# Editing an antibody against a lysine-rich bacterial domain

The surface covered here is mostly strand, with a few loop residues at its edge. It is rich in lysine, with a glutamate, some threonines and a few exposed aromatic side chains among the positive charges. It belongs to the FlgD/Vpr Ig-like domain-containing protein, a bacterial protein, and the binder is an antibody Fv made of a heavy and a light variable domain. Everything below, structures and outcomes alike, comes from computation, not from measured binding, and whether any of these designs binds in reality is unknown.

Target sequence: MKLSNYPNPFNPATTISFSVTQTSSFVNLDIYNIKGQKVKQLISDQLSAGQRTVIWNGTDDNGKSVSSGIYFYKLKTANFEKTKKMIFLK

Starting antibody, heavy and light chains: VH: EVQLVESGGGLVQPGRSLRLSCAASGFTFSDYEMHWARQVPGKGLEWVSGIDLMGISKEYADSVKGRFAMSRDNAKNSLYLEMNSLRTEDTALYYCAKEIGSTGDSDDYSLDVWGQGTTVTVSS VL: DIQMTQSPSSLSASVGDRVTITCRASQSIDNYLSWYQQKPGKAPKLLINSEGTLESGVPPWFSGSGSGTDFTLTISSLQPEDFATYYCQQVKTSRYTFGQGTKVEIK

A model of the two together, with the target as the first chain:
Amino acid sequence: MKLSNYPNPFNPATTISFSVTQTSSFVNLDIYNIKGQKVKQLISDQLSAGQRTVIWNGTDDNGKSVSSGIYFYKLKTANFEKTKKMIFLK
Amino acid sequence: EVQLVESGGGLVQPGRSLRLSCAASGFTFSDYEMHWARQVPGKGLEWVSGIDLMGISKEYADSVKGRFAMSRDNAKNSLYLEMNSLRTEDTALYYCAKEIGSTGDSDDYSLDVWGQGTTVTVSS
Amino acid sequence: DIQMTQSPSSLSASVGDRVTITCRASQSIDNYLSWYQQKPGKAPKLLINSEGTLESGVPPWFSGSGSGTDFTLTISSLQPEDFATYYCQQVKTSRYTFGQGTKVEIK
């Protein structure tokens, strides 16, 4: 299963792509800063199998723009959990 | 030169604790997920635990869950395994291993670099 | 957890022989399987990554095939340096699991 974002580095937005391989799975997709603090929850929902995309526009859960730097996106499903790095350049 | 060097192994009694360290060099440690594996002498490999780039998401084999705690210090290029409530079946050579770095489109989660291991013996 | 079953547990072969080792997963792991070689007293060495690519420095007489549940490591012409134990590992789920290993010995 692919988990990736494009563009990288990005300004102001990147598309995160992933697959749900189970018929149905609860999915969390969260953004963290380099201190490990969650800055955005992009997905928290039950999803059916299939290829998915979601956009992150460099804002936190309050809609406030975050600073330039290294960020991590973490995908968690019933049987898969991976973290990848991306670079936001304002 | 990419290297992983484990330390902290030894002989301990059942029920005691031990802390393993793995020193990483020759690569940007914070870019890679890291793993522990073990091997009972004369037996096969067993995956023990894994930790993400941030040190927040951790997974453990059922045989060690609740007893072992994995951590990393990215500023010190170091990986740790705290082993509590040790049992005789935890006797093994313990390896740290680096996952292949996947940036962008790669889905390769293989363990491409291994240390030489540190021996843990749990015996009364 | 996904069980990985290797076959055979051991085999004896001569230099130049074609050797096949199979690995079966208890459920589909798509293509997320890696192969490792381990010589006595040494750390495991990655041979074939989970994209099916030979790692740098691995001889061209190694190959991997399969997807889903059934995978094969082939050594097309066994060399003296290839007598070792071979492991498969699934890396599809976050709780990686190894096969039990296949020891390849000199006949």

Numbering simply runs along each chain as shown. In the starting model, the heavy chain supplies most of the acids: Asp31 forms a salt bridge with the target's Lys85, while Glu33 and Glu99 both pair with Lys82. Heavy Leu53 and Met54 pack on Phe72 and Thr83, Ser57 hydrogen-bonds to Lys74 and Glu81, and Tyr109 packs on Phe80 and Lys82. The light chain reaches Met1 with Tyr32, Asn79 with Thr93 and Ser94, and Lys82 with Tyr96.

Each candidate below makes its edits together on the template, meaning the best design so far. A candidate predicted to do better becomes the new template.

1. I'm worried that lysine in place of heavy Ser57, alanine in place of heavy Asp107 and histidine in place of light Ser94 might wreck binding. Should I be? Yes, binding is predicted to worsen by a large margin, and the template stays. Ser57 hydrogen-bonds to Lys74 and Glu81, Asp107 packs on Lys2 and bonds to its backbone, and Ser94 bonds to the backbones of Asn79 and Glu81. The model cannot settle the edited complex, so there are no new contacts to read. Alanine probably costs something beside Lys2, having neither charge nor polarity, but the three edits can't be separated.

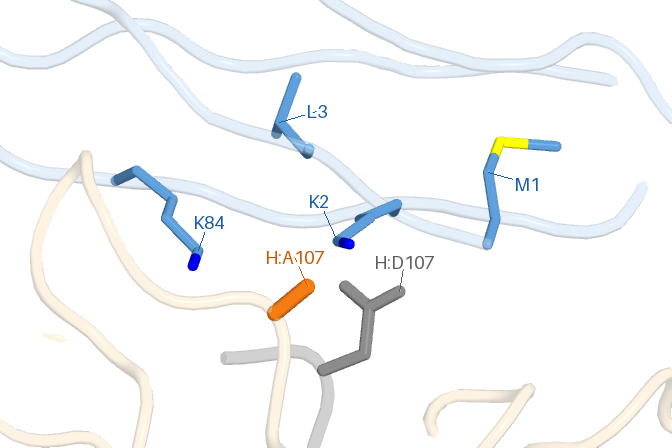
Alanine in place of heavy Asp107, near target residues Met1, Lys2, Leu3 and Lys84, with the old side chain in gray, the new one in orange and the target in blue. Each close-up shows one of several predicted models, with close polar atoms joined by dashes; only those that persist from model to model count as bonds in the text.

2. Characterise the binding outcome of phenylalanine in place of heavy Leu53, phenylalanine in place of heavy Gly104 and asparagine in place of light Thr93. Impaired binding, by prediction, and heavily so; the template is kept. Leu53 packs on Phe72 and Thr83, Gly104 sits lightly against Leu3, Ser4 and Lys84, and Thr93 packs on Asn79. The new complex has no reliable placement. A likely problem is size: phenylalanine is bulkier than leucine, and far bulkier than glycine, where the chain already lies close to the target.

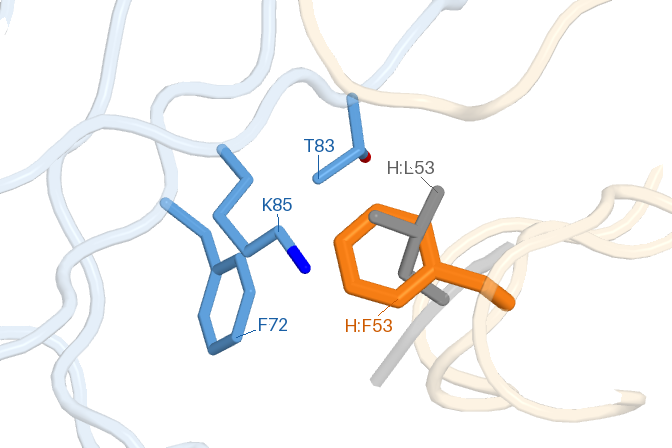
Phenylalanine in place of heavy Leu53, near target residues Phe72, Thr83 and Lys85.

3. If you have time, could you check for me whether asparagine in place of heavy Asp31 with glutamine in place of light Thr93 gives the target a stronger partner than the template? No, a weaker one is expected, so the template stands. Asp31 holds a salt bridge with Lys85, and Thr93 packs on Asn79. The model gives no dependable view of the replacements. Asparagine is close to aspartate in size but neutral, so losing the charge pair with Lys85 is a plausible part of the drop.

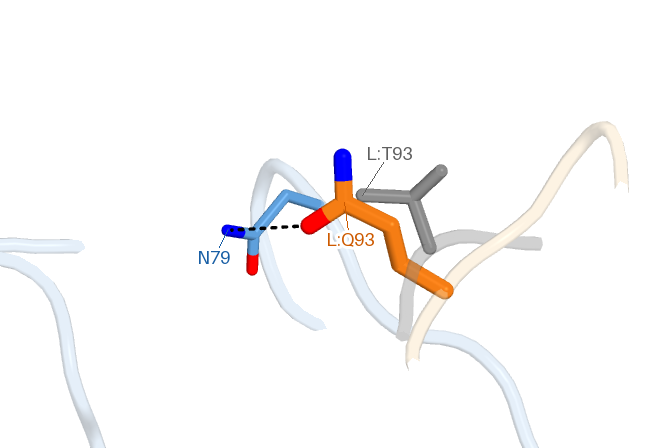
Glutamine in place of light Thr93, near target residue Asn79.

4. Should I worry about tryptophan in place of heavy Ser102 and tryptophan in place of heavy Tyr109? Yes, binding is predicted to be much worse, and the template is unchanged. Ser102 only brushes Lys84, whereas Tyr109 packs on Phe80 and Lys82. The edited pose is too uncertain to show what the tryptophans do. Since tryptophan is aromatic too, lost aromaticity is a poor explanation at 109; added bulk at one or both positions is a likelier one.

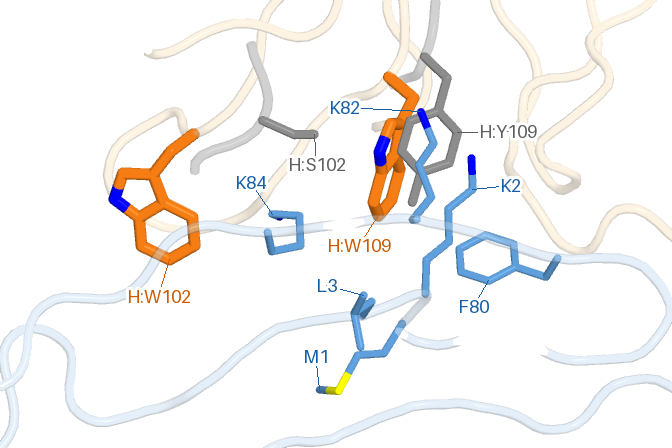
Tryptophan in place of heavy Ser102 and of heavy Tyr109, near target residues Met1, Lys2, Leu3, Phe80, Lys82 and Lys84.

5. Characterise the binding outcome of valine in place of heavy Ser57, leucine in place of light Tyr32 and leucine in place of light Tyr96. Strongly impaired binding, the model predicts, and the template carries on. All three original side chains make hydrogen bonds: Ser57 to Lys74 and Glu81, Tyr32 to the backbone of Met1, and Tyr96 to Lys82. The replacements can't be placed with confidence, but their side chains are nonpolar and cannot make such bonds, which probably contributes to the loss.

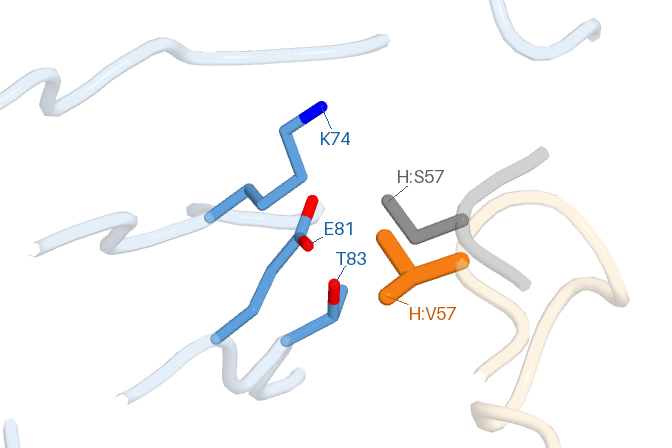
Valine in place of heavy Ser57, near target residues Lys74, Glu81 and Thr83.

6. Could you check whether isoleucine in place of light Val91 and glutamate in place of light Lys92 make a stronger partner than the template? Yes, a stronger partner is predicted, and this candidate becomes the new template. Residue 91 has no steady contact before or after. Lys92 lies loosely near Thr21, Asn79 and Phe80; Glu92 instead hydrogen-bonds to Thr21 and the backbone of Met1, and packs on Thr21. Elsewhere, heavy Ile56 stops packing on Gly36 and heavy Asp107 loses its bond to the Lys2 backbone. Trading a positive charge for a negative one probably suits this lysine-rich surface.

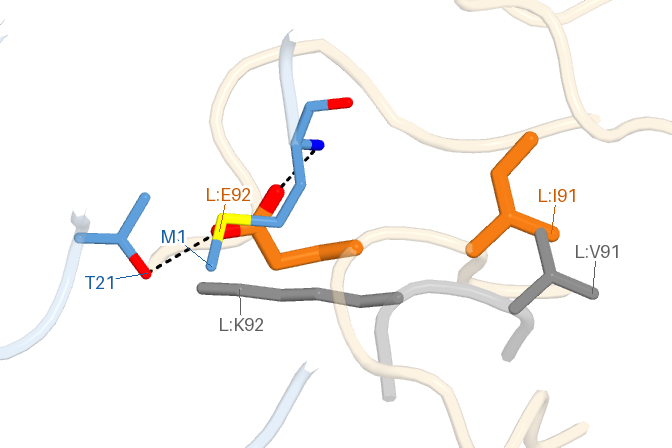
Isoleucine in place of light Val91 and glutamate in place of light Lys92, near target residues Met1 and Thr21.

7. I'm worried about arginine in place of heavy Glu33, aspartate in place of heavy Ser102 and isoleucine in place of heavy Tyr109. Should I be? Yes, a large loss of binding is predicted, and the template remains. Glu33 packs on Lys82, forms a salt bridge with it and bonds to the backbone of Thr83. Tyr109 packs on Phe80 and Lys82 and bonds to the backbone of Met1, while Ser102 makes only slight contact. No trustworthy new pose emerges. Arginine reverses the charge facing Lys82, so repulsion may well play a part.

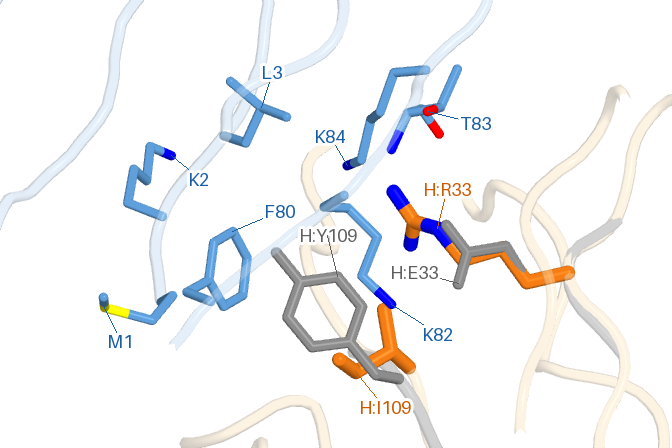
Arginine in place of heavy Glu33 and isoleucine in place of heavy Tyr109, laid onto the earlier design's pose, near target residues Met1, Lys2, Leu3, Phe80, Lys82, Thr83 and Lys84.

8. Characterise the binding outcome of arginine in place of heavy Ser102 and phenylalanine in place of heavy Tyr109. Impaired binding is predicted, and the template is retained. Arg102 merely grazes Lys84, much as the serine did. Phe109 still packs on Phe80 and Lys82 and adds Lys84, but the bond to the Met1 backbone is gone. Heavy Asp52 and Met54 also stop packing on Thr83. Phenylalanine keeps the aromatic ring without tyrosine's polar group, which likely accounts for the missing bond, though arginine's share of the drop is unknown.

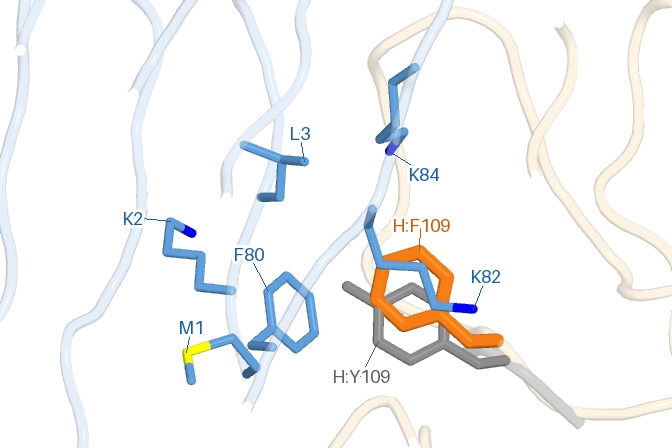
Phenylalanine in place of heavy Tyr109, near target residues Met1, Lys2, Leu3, Phe80, Lys82 and Lys84.

9. If time allows, does threonine in place of heavy Ile56, serine in place of heavy Thr103 and glutamine in place of light Glu55 give the target a stronger partner than the template? Yes, a stronger one by prediction, and all three edits are carried forward. Ile56 barely meets Gly36 and Lys74, while Thr56 hydrogen-bonds to Lys74, a gain that fits its polar side chain. Ser103 bonds to Lys84 through its backbone, and residue 55 touches nothing steadily either way. Nearby, the backbone of heavy Gly104 now bonds to Tyr73 and Lys85. Light Glu92 gains a backbone pairing with Met1 but gives up Thr21.

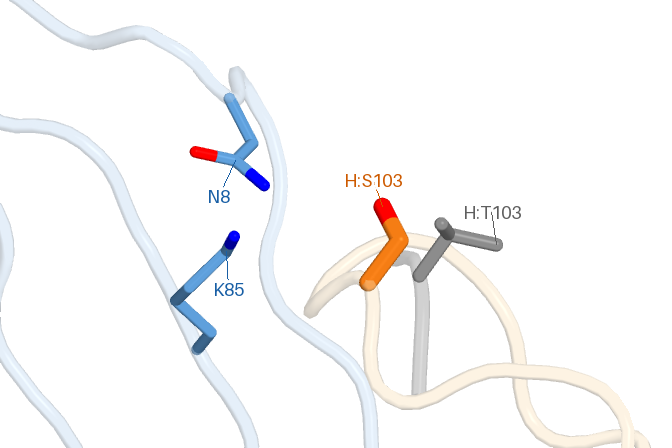
Serine in place of heavy Thr103, near target residues Asn8 and Lys85.

10. Might glycine in place of heavy Asp31, leucine in place of light Tyr32 and aspartate in place of light Glu92 wreck binding? Binding is predicted to worsen, yes, and the template stays put. Gly31 has no side chain to replace the salt bridge with Lys85, a probable cost. Leu32 packs on Lys2, but the tyrosine's packing on Met1 and its bond to the Lys2 backbone disappear. Asp92 gives up its predecessor's contacts with Met1 for a salt bridge and a backbone bond with Lys2. Heavy Asp107 gains contacts with Met1 and Lys2, while Gly104 loses its backbone bonds to Tyr73 and Lys85 and Asp52 its packing on Thr83.

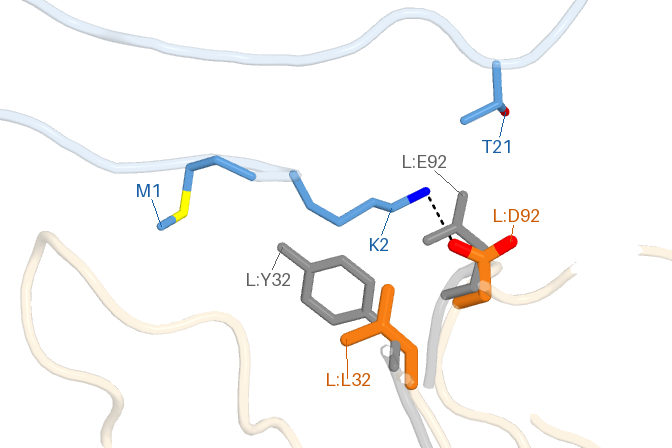
Leucine in place of light Tyr32 and aspartate in place of light Glu92, near target residues Met1, Lys2 and Thr21.

11. Characterise the binding outcome of lysine in place of heavy Gly101, asparagine in place of light Ser94 and leucine in place of light Tyr96. Badly impaired binding, in the model's estimate, so the template holds. Gly101 has no steady contact to lose. Ser94 packs on Phe80 and bonds to the backbones of Asn79 and Glu81, and Tyr96 hydrogen-bonds to Lys82. The edited interface is unresolved. Leucine's nonpolar side chain can't replace the bond to Lys82, a likely but not isolated contribution.

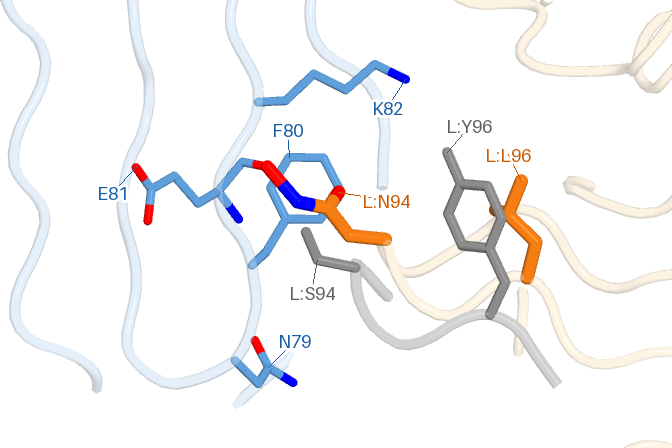
Asparagine in place of light Ser94 and leucine in place of light Tyr96, near target residues Asn79, Phe80, Glu81 and Lys82.

12. Could you check aspartate in place of heavy Glu59, proline in place of heavy Asp105 and glutamine in place of heavy Asp107: a stronger partner than the template? No, a weaker one is predicted, and the template is kept. Asp59 no longer sits near the like-charged Glu81, and Gln107 packs on Lys2 and Leu3 and bonds to the Leu3 backbone, where Asp107 had only loose contacts. Pro105 lightly touches Ser4 alone, no longer reaching Asn5 and Asn8. Against those local gains, Gly104 loses its backbone bonds to Asn5, Tyr73 and Lys85, which may help explain the drop.

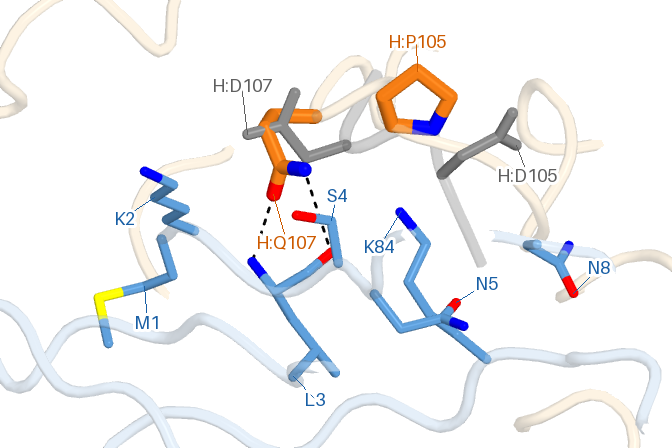
Proline in place of heavy Asp105 and glutamine in place of heavy Asp107, near target residues Met1, Lys2, Leu3, Ser4, Asn5, Asn8 and Lys84.

13. I'm worried about arginine in place of heavy Glu33, glycine in place of heavy Asp105 and valine in place of light Ile91. Should I be? Yes, much worse binding is predicted, and the template survives. The antibody settles in a different pose. Arg33 packs on Tyr6 and hydrogen-bonds to Ser4, but it lies near the like-charged Lys2 and the old salt bridge with Lys82 is gone. Gly105 and Val91 make no steady contacts, where their predecessors made slight ones. The reversed charge at 33 is a plausible reason for the shift, though not a proven one.

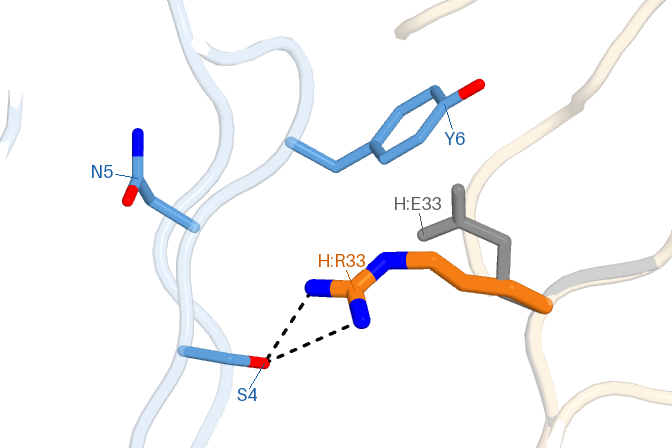
Arginine in place of heavy Glu33, with the old binder laid onto the new pose, near target residues Ser4, Asn5 and Tyr6.

14. Characterise the binding outcome of arginine in place of heavy Ser102, valine in place of heavy Asp105 and leucine in place of light Glu92. Severely impaired binding is predicted; the template is unchanged. Arg102 only skims Lys84, Val105 touches nothing steadily, and Leu92 packs on Thr21 but loses every contact Glu92 had with Met1. Gly104's backbone bonds to Asn5, Tyr73 and Lys85 vanish as well. Heavy Asp107 and Tyr109 and light Tyr32 pick up new contacts with Lys2, Lys84 and Met1 respectively. Together the edits remove two acids and add a positive charge, a poor match, probably, for so many lysines.

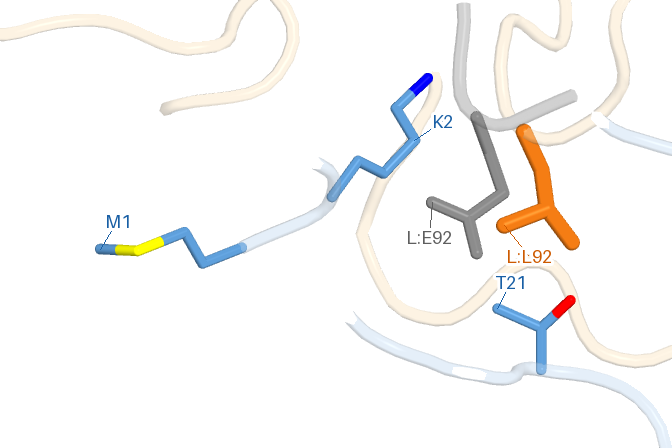
Leucine in place of light Glu92, near target residues Met1, Lys2 and Thr21.

15. If you have time, could you check whether threonine in place of heavy Gly101, asparagine in place of heavy Asp108 and lysine in place of light Asn31 give a stronger partner than the template? Yes, a far stronger partner by prediction, and the candidate becomes the template. None of the three residues steadily touches the target, before or after. Around them, heavy Asp105 now packs on Asn8, and Asp107 packs on Met1 and bonds to the Lys2 backbone. Heavy Tyr109 and light Tyr32 lose contacts with Met1. These modest exchanges don't explain so large a predicted gain.

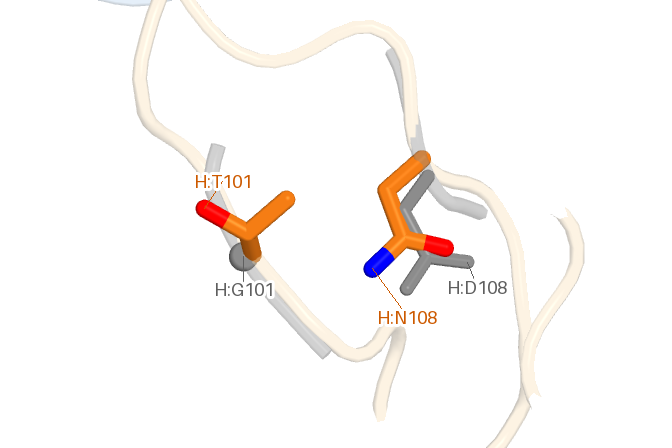
Threonine in place of heavy Gly101 and asparagine in place of heavy Asp108, with no target residue close enough to be drawn.

16. Should I be worried about asparagine in place of heavy Leu53, aspartate in place of heavy Ser103 and aspartate in place of light Tyr96? Yes, binding is predicted to fall sharply, and the template stays. Leu53 packs on Phe72 and Thr83, Tyr96 packs on Lys82 and hydrogen-bonds to it, and Ser103 rests lightly near Asn8, Lys84 and Lys85. The replacements have no dependable pose. Polar asparagine is probably a poor substitute for leucine against Phe72. The added acids don't rescue the candidate, even with lysines close by.

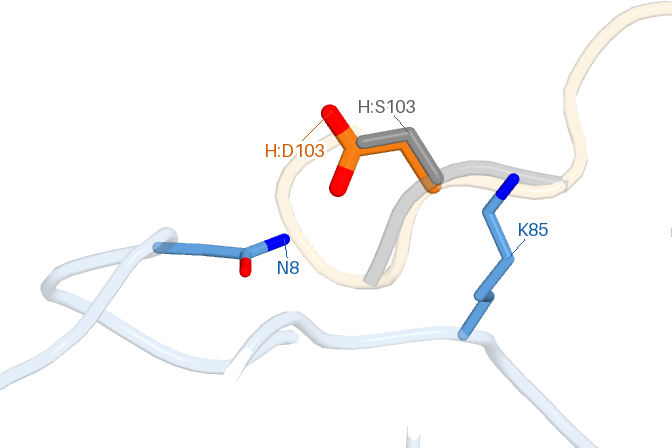
Aspartate in place of heavy Ser103, laid onto the earlier design's pose, near target residues Asn8 and Lys85.

17. Characterise the binding outcome of histidine in place of heavy Ser57 and threonine in place of light Ser94. Much impaired binding, again by prediction, and the template is not replaced. His57 keeps its packing and hydrogen bond with Glu81 but loses the bond to Lys74. Thr94 retains both of serine's backbone-directed bonds. Heavy Asp52 swaps its packing on Thr83 for a salt bridge with Lys74, Met54 no longer packs on Phe72, and Ser103 gains a backbone bond to Lys84. Histidine's larger size may disturb this corner, but the contacts alone don't account for the scale of the loss.

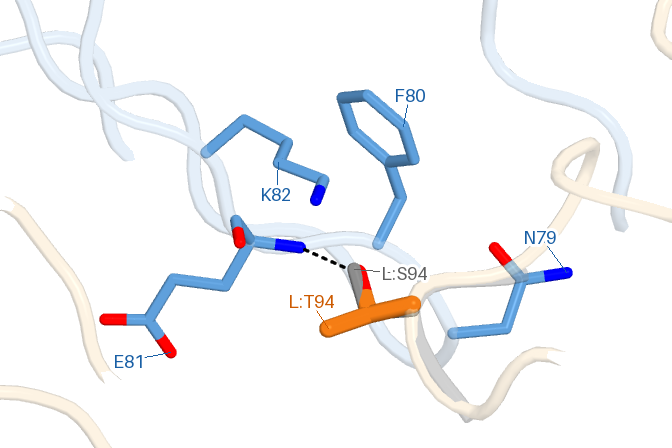
Threonine in place of light Ser94, near target residues Asn79, Phe80, Glu81 and Lys82.

The overall best is therefore the candidate from the fifteenth paragraph, predicted to be far better than the starting antibody. Its heavy chain carries Thr56, Thr101, Ser103 and Asn108, and its light chain Lys31, Gln55, Ile91 and Glu92.

Final antibody, heavy and light chains: VH: EVQLVESGGGLVQPGRSLRLSCAASGFTFSDYEMHWARQVPGKGLEWVSGIDLMGTSKEYADSVKGRFAMSRDNAKNSLYLEMNSLRTEDTALYYCAKEITSSGDSDNYSLDVWGQGTTVTVSS VL: DIQMTQSPSSLSASVGDRVTITCRASQSIDKYLSWYQQKPGKAPKLLINSEGTLQSGVPPWFSGSGSGTDFTLTISSLQPEDFATYYCQQIETSRYTFGQGTKVEIK

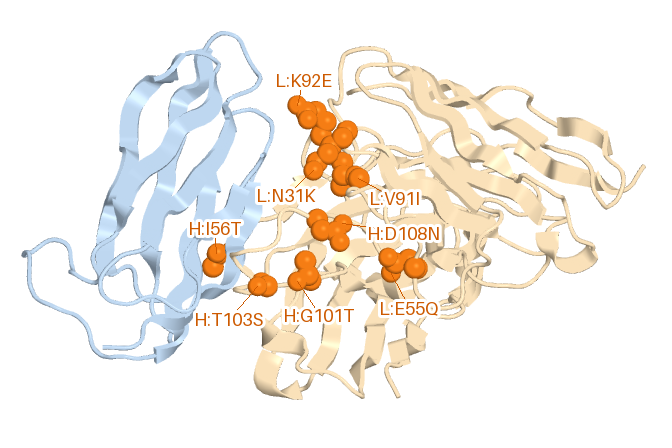
The whole final complex, with the target in pale blue, the binder in pale orange and the side chains that differ from the start as orange spheres.

What does this target want from a binder? The predictions favor acids facing its lysines: heavy Asp31 toward Lys85, heavy Glu33 and Glu99 toward Lys82, and light Glu92 toward Lys2. Arginine at heavy 33 appears in two candidates, both predicted far worse. Neutral residues at heavy 31 also accompany losses, while Glu99 was never edited. Heavy Asp107 looks worth keeping beside Lys2. Placement matters as much as charge, since acids at heavy 102 or 103 or at light 96 did not help their candidates.

Between the charges, the predictions favor leucine at heavy 53 against Phe72 and Thr83, small serine at heavy 57 between Lys74 and Glu81, and threonine at heavy 56 near Lys74. They also favor tyrosine at heavy 109, where it can both pack and hydrogen-bond, and at light 32 and 96. Serine at light 94 and threonine at light 93 fit the edge near Asn79, and glycine at heavy 104 lets the backbone itself bond to the target.

What to avoid, on this evidence, is added positive charge facing the lysines, bulk in the tight heavy-chain loops, and nonpolar replacements for side chains that hydrogen-bond. All of this keeps some doubt, because every candidate combined several edits and no single edit was tested alone. The largest predicted gain came from residues that never touch the target, a reminder that contacts tell only part of the story.